Antibody variants against a Chryseobacterium GLPGLI family protein

The target was a GLPGLI family protein from Chryseobacterium, possibly a single domain of it: MSNNIIYMISKHKVFVISFFTSISIYAQKTNEYRFLAKGQYDSKIYEKLERKDGNKVYLWHKIEETMENNPGIAFTEFHVQINCNTKMSILKSSVTHWRDGTVQKFDDPFNKEVPITDLNSFLGVSYVNHCVK

The starting antibody Fv, with each chain numbered sequentially, was: VH: QVQLQESGPGLVKPSETLSLTCSVSGGSIKSHFTTWIRQPPGKGLEWVGYIFSTGNTNYNPSLKSRITISVAPSKNHFSLELTSMTAADTAVYYCARFRIFLFSREYYWGQGTLVTVSS VL: DIVMTQSPVSLPVTPGEPASISCNSSQSLLYFYPLYYLDWYLQKPGQSPKLMIYLAYNLAFGVPDRFSGSGSGTDFTLKISRVEAEDVGVYYCMQSIRGRYTFGPGTRVDIK

In silico complex, binder last:
């Protein structure tokens, strides 16, 4: 189970922790990115919940690249469907923002479902957060 | 069809600076990593570095202090300068235009040019 | 820095038989599951390298289906189901996960 100690930073959230007081944590708003984790090579990973539709969760992951490790790519957004019953995912699309202003899109690049096998990956963390509760 | 051609001296004296130019025809260098890769005779491939169309560079750390890669977008050219040449720098030098990210795998290589470091 | 290794260094083959080449990286090449930034190149004598397999598993355009890629994390394999004479050359794996390209040392495939 992924640790919930990752501080979620959003322009709409303030976290206060005390031994004797309740913690005020803002629920994730739909269609607003929240910080999810720091990835390998200092990238920043964000998640945006789009909607839930029965056993399916639709969300976006955003990976922001550092200039040091990727002087050409600013960030990439991944549109993901998670099936909570089957533990499968679909990458519906990706959108890459190049630092020269070019935007590059790929639609349904795998053309198949992909199993969610690593629960410590960002996809796995999103599955646990939205499907397992 | 995208074509790349290296040009520059085939012989460089020790301690001097290698200067190579790559000309690109049949395609733009925008949104590409214009790249230098070298191969000593009988040995493996070594990435030297690249420059992105915005002017940002990334260099092989083992060579970084000696490398300058630059781009001349109006001429669709890019170049390599490698200072303080030694016999260990004798190699075939390839220029390349790469667009490597996610599902983009565009690889165009030049034919390579042999650079020999000799007295 | 990510260190790439390959085995074997040299692989003598008999046409019609299978071949297998291994590549190992010092760090995970996983970008966004299940995308692994590991590509395979073939360099034939006197030629520039040619892309064979990208993102660990995908055949490049024009590459015959006797070639395949497998692996995950730090360990990857290129396989040829039935070697043909045109498959000789030096095979390189390459990582691109950090926007810095690192080639493996190469595996030379020759006919026995």
């Amino acid at each position: 189970m992924s640790n919930n100690i990752i501080y979620m930073i959003s322009k709409h959230k303030v976290f206060v922790i005390s031994f004797f007081t309740s913690i005020s944590i803002y629920a994730q708003k739909t269609n607003e990115y929240r910080f999810l984790a720091k990835g390998q090579y200092d990238s920043k990973i964000y998640e945006k919940l789009e909607r839930k539709d029965g056993n399916k969760v639709y969300l976006w992951h955003k990976i922001e690249e550092t200039m040091e490790n990727n002087p050409g790519i600013a960030f990439t957004e991944f549109h993901v469907q998670i099936n909570c019953n089957t533990k499968m995912s679909i990458l519906k699309s990706s959108v890459t923002h190049w630092r020269d202003g070019t935007v590059q899109k790929f639609d349904d690049p795998f053309n198949k479902e992909v199993p969610i096998t690593d629960l410590n990956s960002f996809l796995g963390v999103s599955y646990v957060n939205h499907c397992v509760k | 069809q995208v074509q790349l051609q290296e040009s520059g001296p085939g012989l460089v004296k020790p301690s001097e600076t290698l200067s190579l130019t790559c000309s690109v025809s049949g395609g733009s260098i925008k949104s590409h990593f214009t790249t230098w890769i070298r191969q000593p005779p009988g040995k493996g491939l070594e990435w030297v570095g690249y420059i992105f169309s915005t002017g940002n560079t990334n260099y092989n750390p083992s060579l970084k202090s000696r490398i300058t890669i630059s781009v001349a977008p109006s001429k669709n050219h890019f170049s390599l300068e490698l200072t303080s040449m030694t016999a260990a720098d004798t190699a075939v030098y390839y220029c390349a235009r790469f667009r490597i990210f996610l599902f983009s795998r565009e690889y165009y290589w030049g034919q390579g040019t042999l650079v020999t470091v000799s007295s | 820095d990510i260190v790439m290794t390959q085995s074997p260094v040299s692989l003598p083959v008999t046409p019609g038989e299978p071949a297998s080449i291994s590549c190992n990286s010092s760090q995970s090449l996983l970008y966004f599951y299940p995308l692994y930034y590991l590509d395979w190149y073939l360099q034939k004598p006197g030629q520039s390298p040619k892309l064979m397999i990208y993102l660990a598993y995908n055949l490049a355009f024009g590459v015959p289906d006797r070639f395949s890629g497998s692996g995950s994390g730090t360990d990857f394999t290129l396989k040829i189901s039935r070697v043909e004479a045109e498959d000789v050359g030096v095979y390189y794996c390459m990582q691109s996960i950090r926007g810095r390209y690192t080639f493996g040392p190469g595996t030379r495939v020759d006919i026995k």

All structures and binding effects described here were computed, not measured.

The first variant combined heavy F101Y with light L30F and P34I. In CDR-H3, heavy F101 lay against target I73, T76, T96 and W98. In CDR-L1, light L30 grazed target Q40, and light P34 met target F110 and V114. Predicted binding was essentially unchanged, so the starting design remained the reference. The tyrosine kept only I73 and W98, the phenylalanine still grazed Q40, and the isoleucine lost V114. Small gains at other positions may have offset these losses.

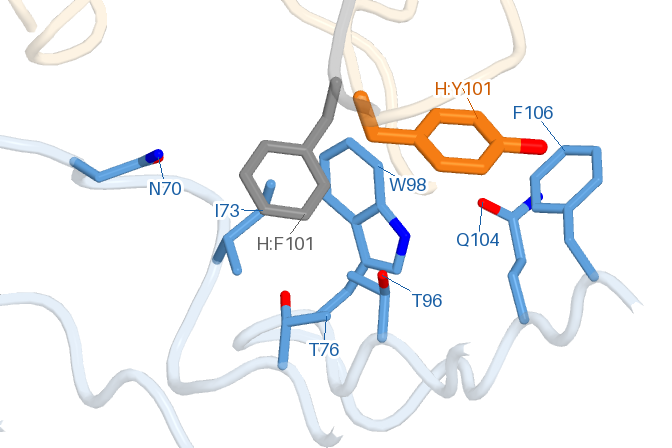
Heavy F101Y near target I73, T76, T96 and W98, with the old side chain gray, the new one orange and target residues blue. In every panel, a dashed line is a polar contact in that particular model; a bond that most other predictions lack is treated as absent in the text.

Light F32Y altered a CDR-L1 ring that rested on target H61 and F78. This variant was predicted to bind more tightly and became the reference. The tyrosine kept both partners, reached target I63 and hydrogen-bonded to H61. Its hydroxyl probably suited the polar histidine while its ring still covered the nonpolar surface alongside.

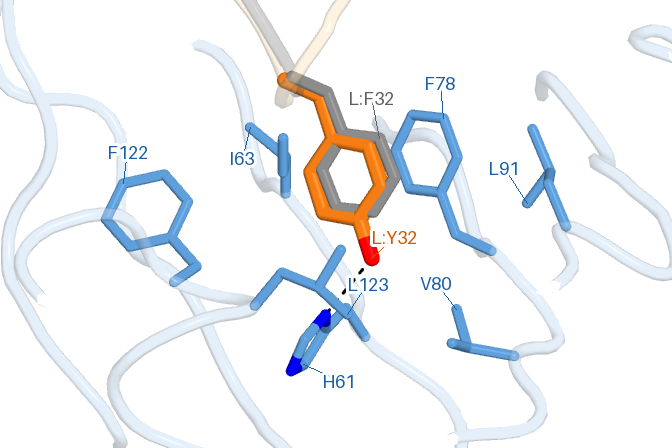
Light F32Y with target H61, I63 and F78.

Light G99M added a side chain in CDR-L3, where the glycine formed a backbone-to-backbone hydrogen bond with target N69. The substitution was predicted to weaken binding and was dropped. Methionine touched target N70, but the backbone bond disappeared, as did the contact between light I2 and target Y41. Glycine's small size and flexibility may be what let the two loops approach so closely.

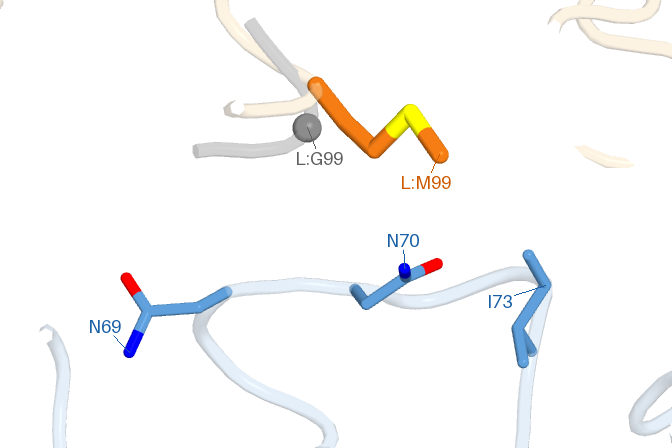
Light G99M with target N69, N70 and I73.

Heavy L102P replaced a CDR-H3 leucine that leaned on target F78. The modelled interface improved, and the proline was carried forward. It touched both T76 and F78 on the target's strands, and neighbouring heavy F103 gained target F78 and S94. Heavy R99 took over from heavy S104 in hydrogen-bonding to target Q104, while heavy F101 lost target I73. Proline restricts the backbone, so it may have settled the loop into a better-fitting shape.

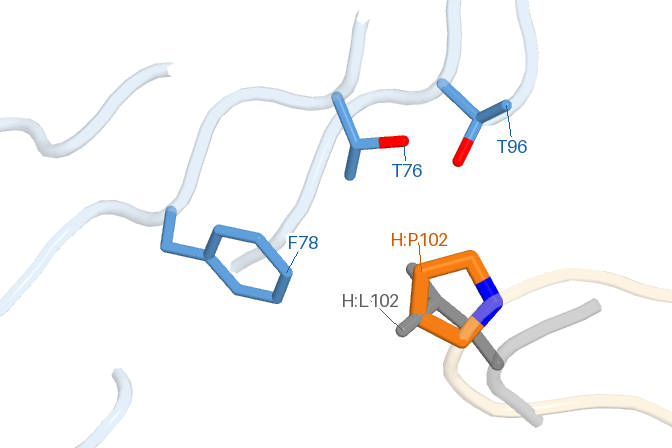
Heavy L102P with target T76, F78 and T96, the old binder superimposed on the new pose.

Heavy I100Y and F101M were tried with light R98K. Heavy I100 only brushed target I73 and W98, heavy F101 now lay against target T96, W98, Q104 and F106, and light R98 met target Y41. The model showed no appreciable change in binding, and the reference stood. The tyrosine stayed marginal, methionine kept everything but T96, and lysine still met Y41. The flexible replacements apparently covered much the same surface.

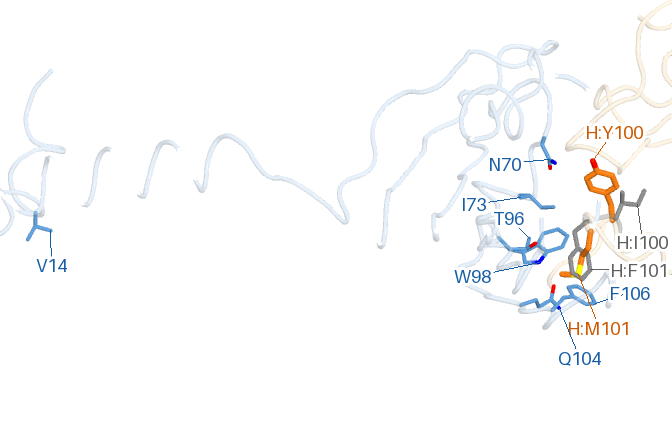
Heavy F101M and I100Y near target I73, T96, W98, Q104 and F106.

Another variant paired heavy I100R with light L30F and Y54E. The isoleucine was at the fringe of target I73 and W98, while light L30 and framework Y54 had no persistent target partner. The result was a predicted loss, and the variant was discarded. The phenylalanine reached target F122, but neither new charged residue engaged the target. Contacts from heavy N56 to target M67, heavy P102 to target T76 and light I2 to target Y41 disappeared. The charges may have disturbed the loops indirectly, though the contacts did not identify a cause.

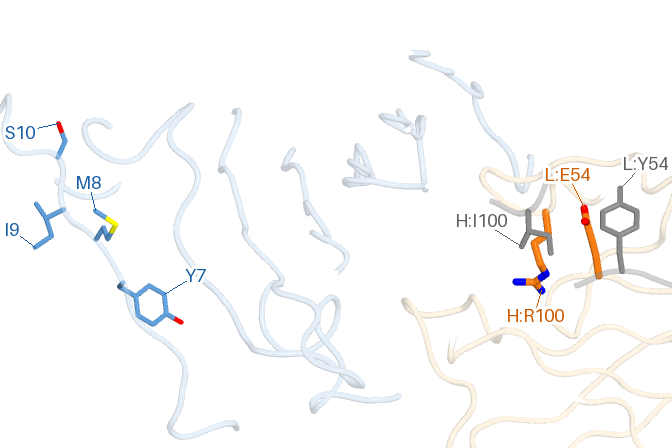
Heavy I100R and light Y54E with target Y7, M8, I9 and S10.

Light Y31L, A60R and R98V were tested together. Light Y31 touched target I63 and F78 and hydrogen-bonded to target E65, light A60 made no steady contact, and light R98 lay on target Y41. By the model, this variant was less likely to bind, and it was set aside. Leucine kept only I63, the new arginine found no partner, and valine retained Y41. Heavy F103 also shifted off target F78 and F110. Losing the tyrosine's ring and its bond to the glutamate was a plausible cause, but that substitution was never tested alone.

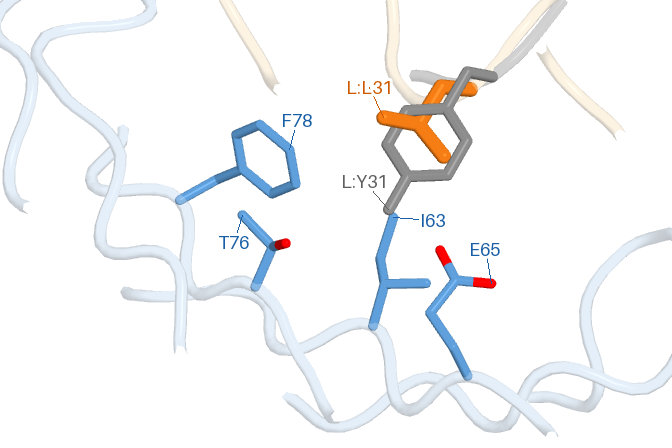
Light Y31L with target I63, E65, T76 and F78.

Heavy S53N and I100Y were combined with light P34M. In CDR-H2, the serine hydrogen-bonded to target D100. Heavy I100 skimmed target I73 and W98, and light P34 sat against target F110 and V114. Predicted binding stayed level, leaving the reference in place. Asparagine lost the bond to D100, tyrosine remained peripheral, and methionine kept both of the proline's partners. New hydrogen bonds from light Y33 to target S89 and the L91 backbone may have compensated.

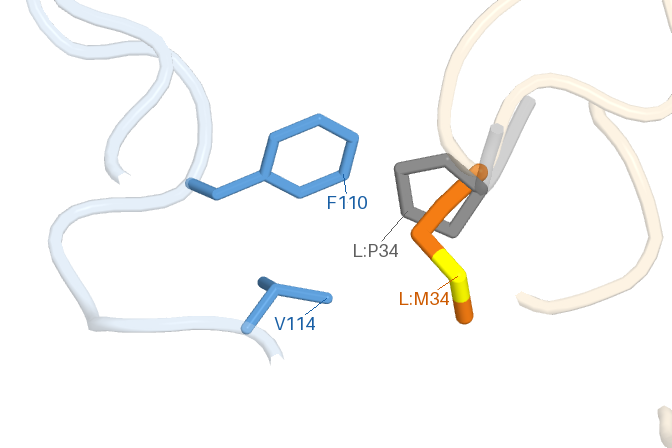
Light P34M with target F110 and V114.

Heavy I100F and Y108F came with light Q27L. Heavy I100 had only its glancing contacts, heavy Y108 had no lasting ones, and light Q27 hydrogen-bonded to target Y41. The modelled interface neither improved nor deteriorated, and none of these was kept. The phenylalanines added no direct contact. Leucine lay against Y41, suggesting that nonpolar contact with the ring could stand in for the hydrogen bond.

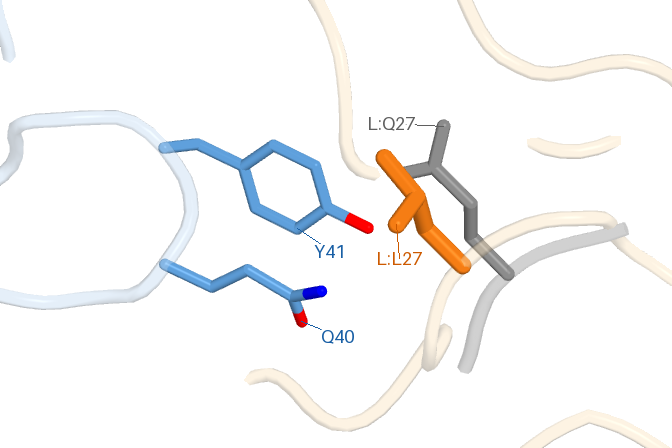
Light Q27L with target Q40 and Y41.

Light L35I changed the branching of a CDR-L1 side chain next to target F110. It made little difference to predicted binding and was not adopted on its own. Isoleucine touched the same ring, which appeared to accept either aliphatic shape.

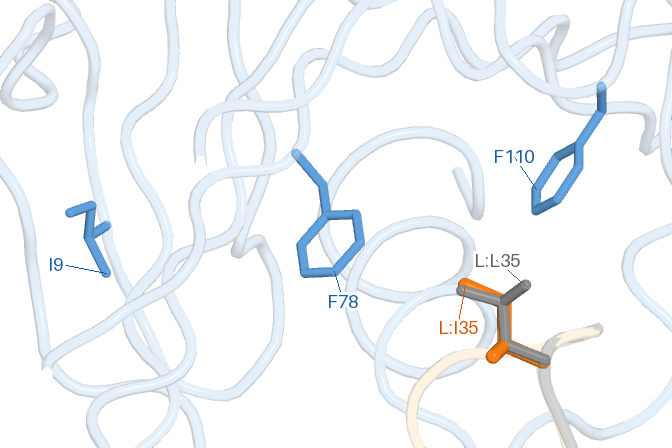
Light L35I with target I9, F78 and F110.

Heavy N56W was joined by light Y32S and Y33W. Heavy N56 touched target M67 and P71, and light Y33 touched target V114. Light Y32 hydrogen-bonded to target H61 and covered I63, F78 and F122. A large predicted loss followed, and the variant was rejected. Both tryptophans kept their predecessors' partners, but serine barely reached I63 and F122 and lost H61 and F78. Heavy N58 also lost its bond to the target E68 backbone. Removing the ring at light 32 was the likeliest cause, although the bulky tryptophans could have contributed.

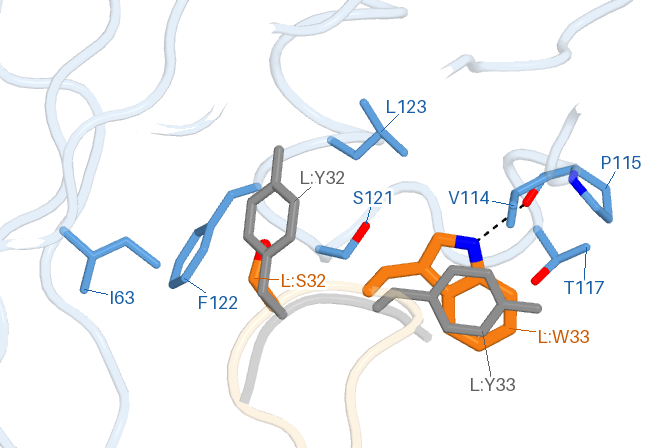
Light Y33W and Y32S near target I63, V114 and F122.

Heavy F101H put a more polar ring where phenylalanine met target T96, W98, Q104 and F106. This was predicted to bind about as well as the reference, which was retained. Histidine hydrogen-bonded to T96 and kept W98 and F106, but heavy R99 lost its bond to Q104 and heavy P102 left target T76. The gains and losses may have cancelled.

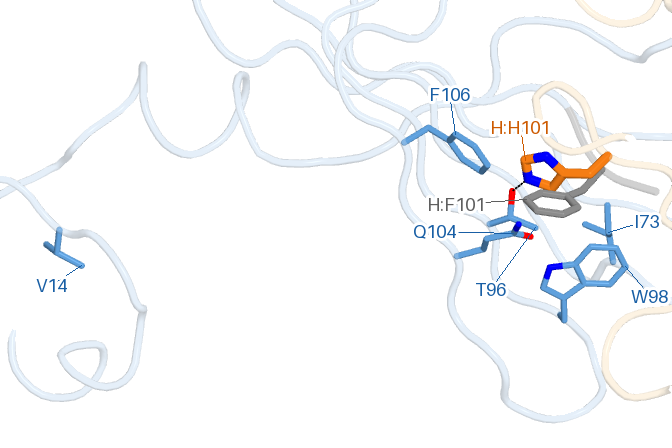
Heavy F101H with target T96, W98, Q104 and F106.

Heavy F103T shrank a CDR-H3 residue that contacted target F78, L91, S94, F106, P109 and F110. Predicted binding hardly moved, and the reference stayed. Threonine hydrogen-bonded to S94 and otherwise touched only P109, while light L35 gained F78. These changes did not fully explain why so much nonpolar contact was dispensable.

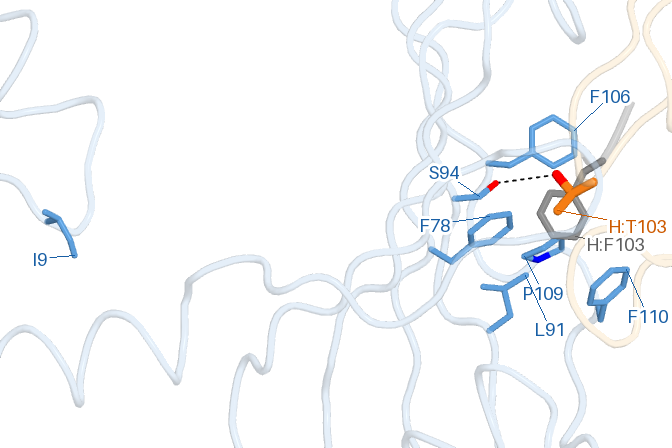
Heavy F103T with target F78, L91, S94, F106, P109 and F110.

Heavy F33Y and F101T were combined with light L35I. In CDR-H1, heavy F33 rested on target G72 and W98. Heavy F101 met target T96, W98, Q104 and F106, and light L35 met target F110. The combination was predicted to strengthen binding and became the reference. Tyrosine kept its ring contacts and added a hydrogen bond to target N70, threonine retained W98 and F106, and isoleucine stayed on F110. Since L35I alone had been neutral, the heavy substitutions probably mattered more. The new bond was a plausible source of the gain, but neither was tested separately.

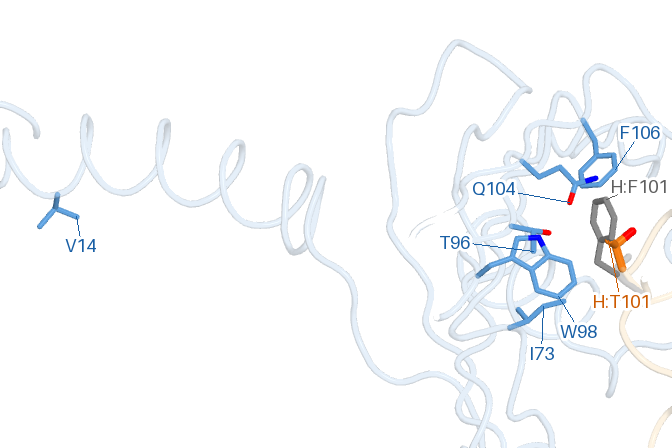
Heavy F101T near target T96, W98, Q104 and F106.

That variant was the best overall, with a large predicted gain over the start and a confidently modelled interface. It carried heavy F33Y, F101T and L102P with light F32Y and L35I: VH: QVQLQESGPGLVKPSETLSLTCSVSGGSIKSHYTTWIRQPPGKGLEWVGYIFSTGNTNYNPSLKSRITISVAPSKNHFSLELTSMTAADTAVYYCARFRITPFSREYYWGQGTLVTVSS VL: DIVMTQSPVSLPVTPGEPASISCNSSQSLLYYYPIYYLDWYLQKPGQSPKLMIYLAYNLAFGVPDRFSGSGSGTDFTLKISRVEAEDVGVYYCMQSIRGRYTFGPGTRVDIK

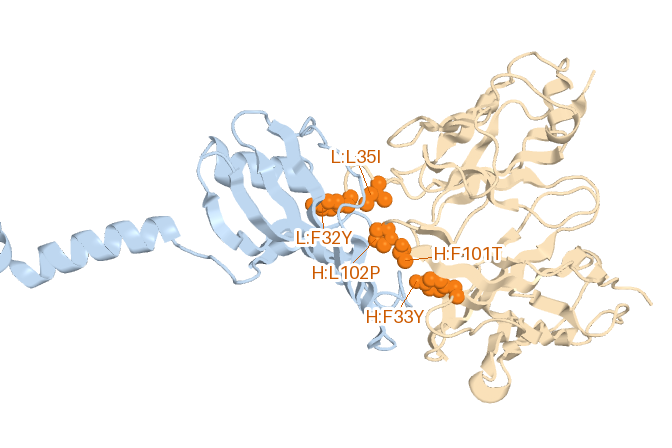
The final complex, with the target pale blue, the binder pale orange and side chains that differ from the start as orange spheres.

For this target, the predictions favor tyrosines that cover nonpolar surface while hydrogen-bonding at its edge. The clearest case is light 32, against target H61, I63 and F78. The evidence is less direct for light 31 at target E65 and heavy 33 at target W98 and N70. They also favor proline at heavy 102 beside target T76, and glycine at light 99 against the target N69 backbone.

In the model, heavy CDR-H1 and CDR-H2 hold target D100 through hydrogen bonds, the light chain surrounds target Y41, and nonpolar residues at light 34 and 35 cover target F110. Heavy 101 accepts varied side chains that stay against target W98, heavy 103 tolerates threonine, and larger rings at heavy 100 show no evident benefit. The predictions argue against a bulky side chain at light 99 and, from combined substitutions only, against removing the rings at light 31 or 32 or adding unpartnered charges at heavy 100 and light 54.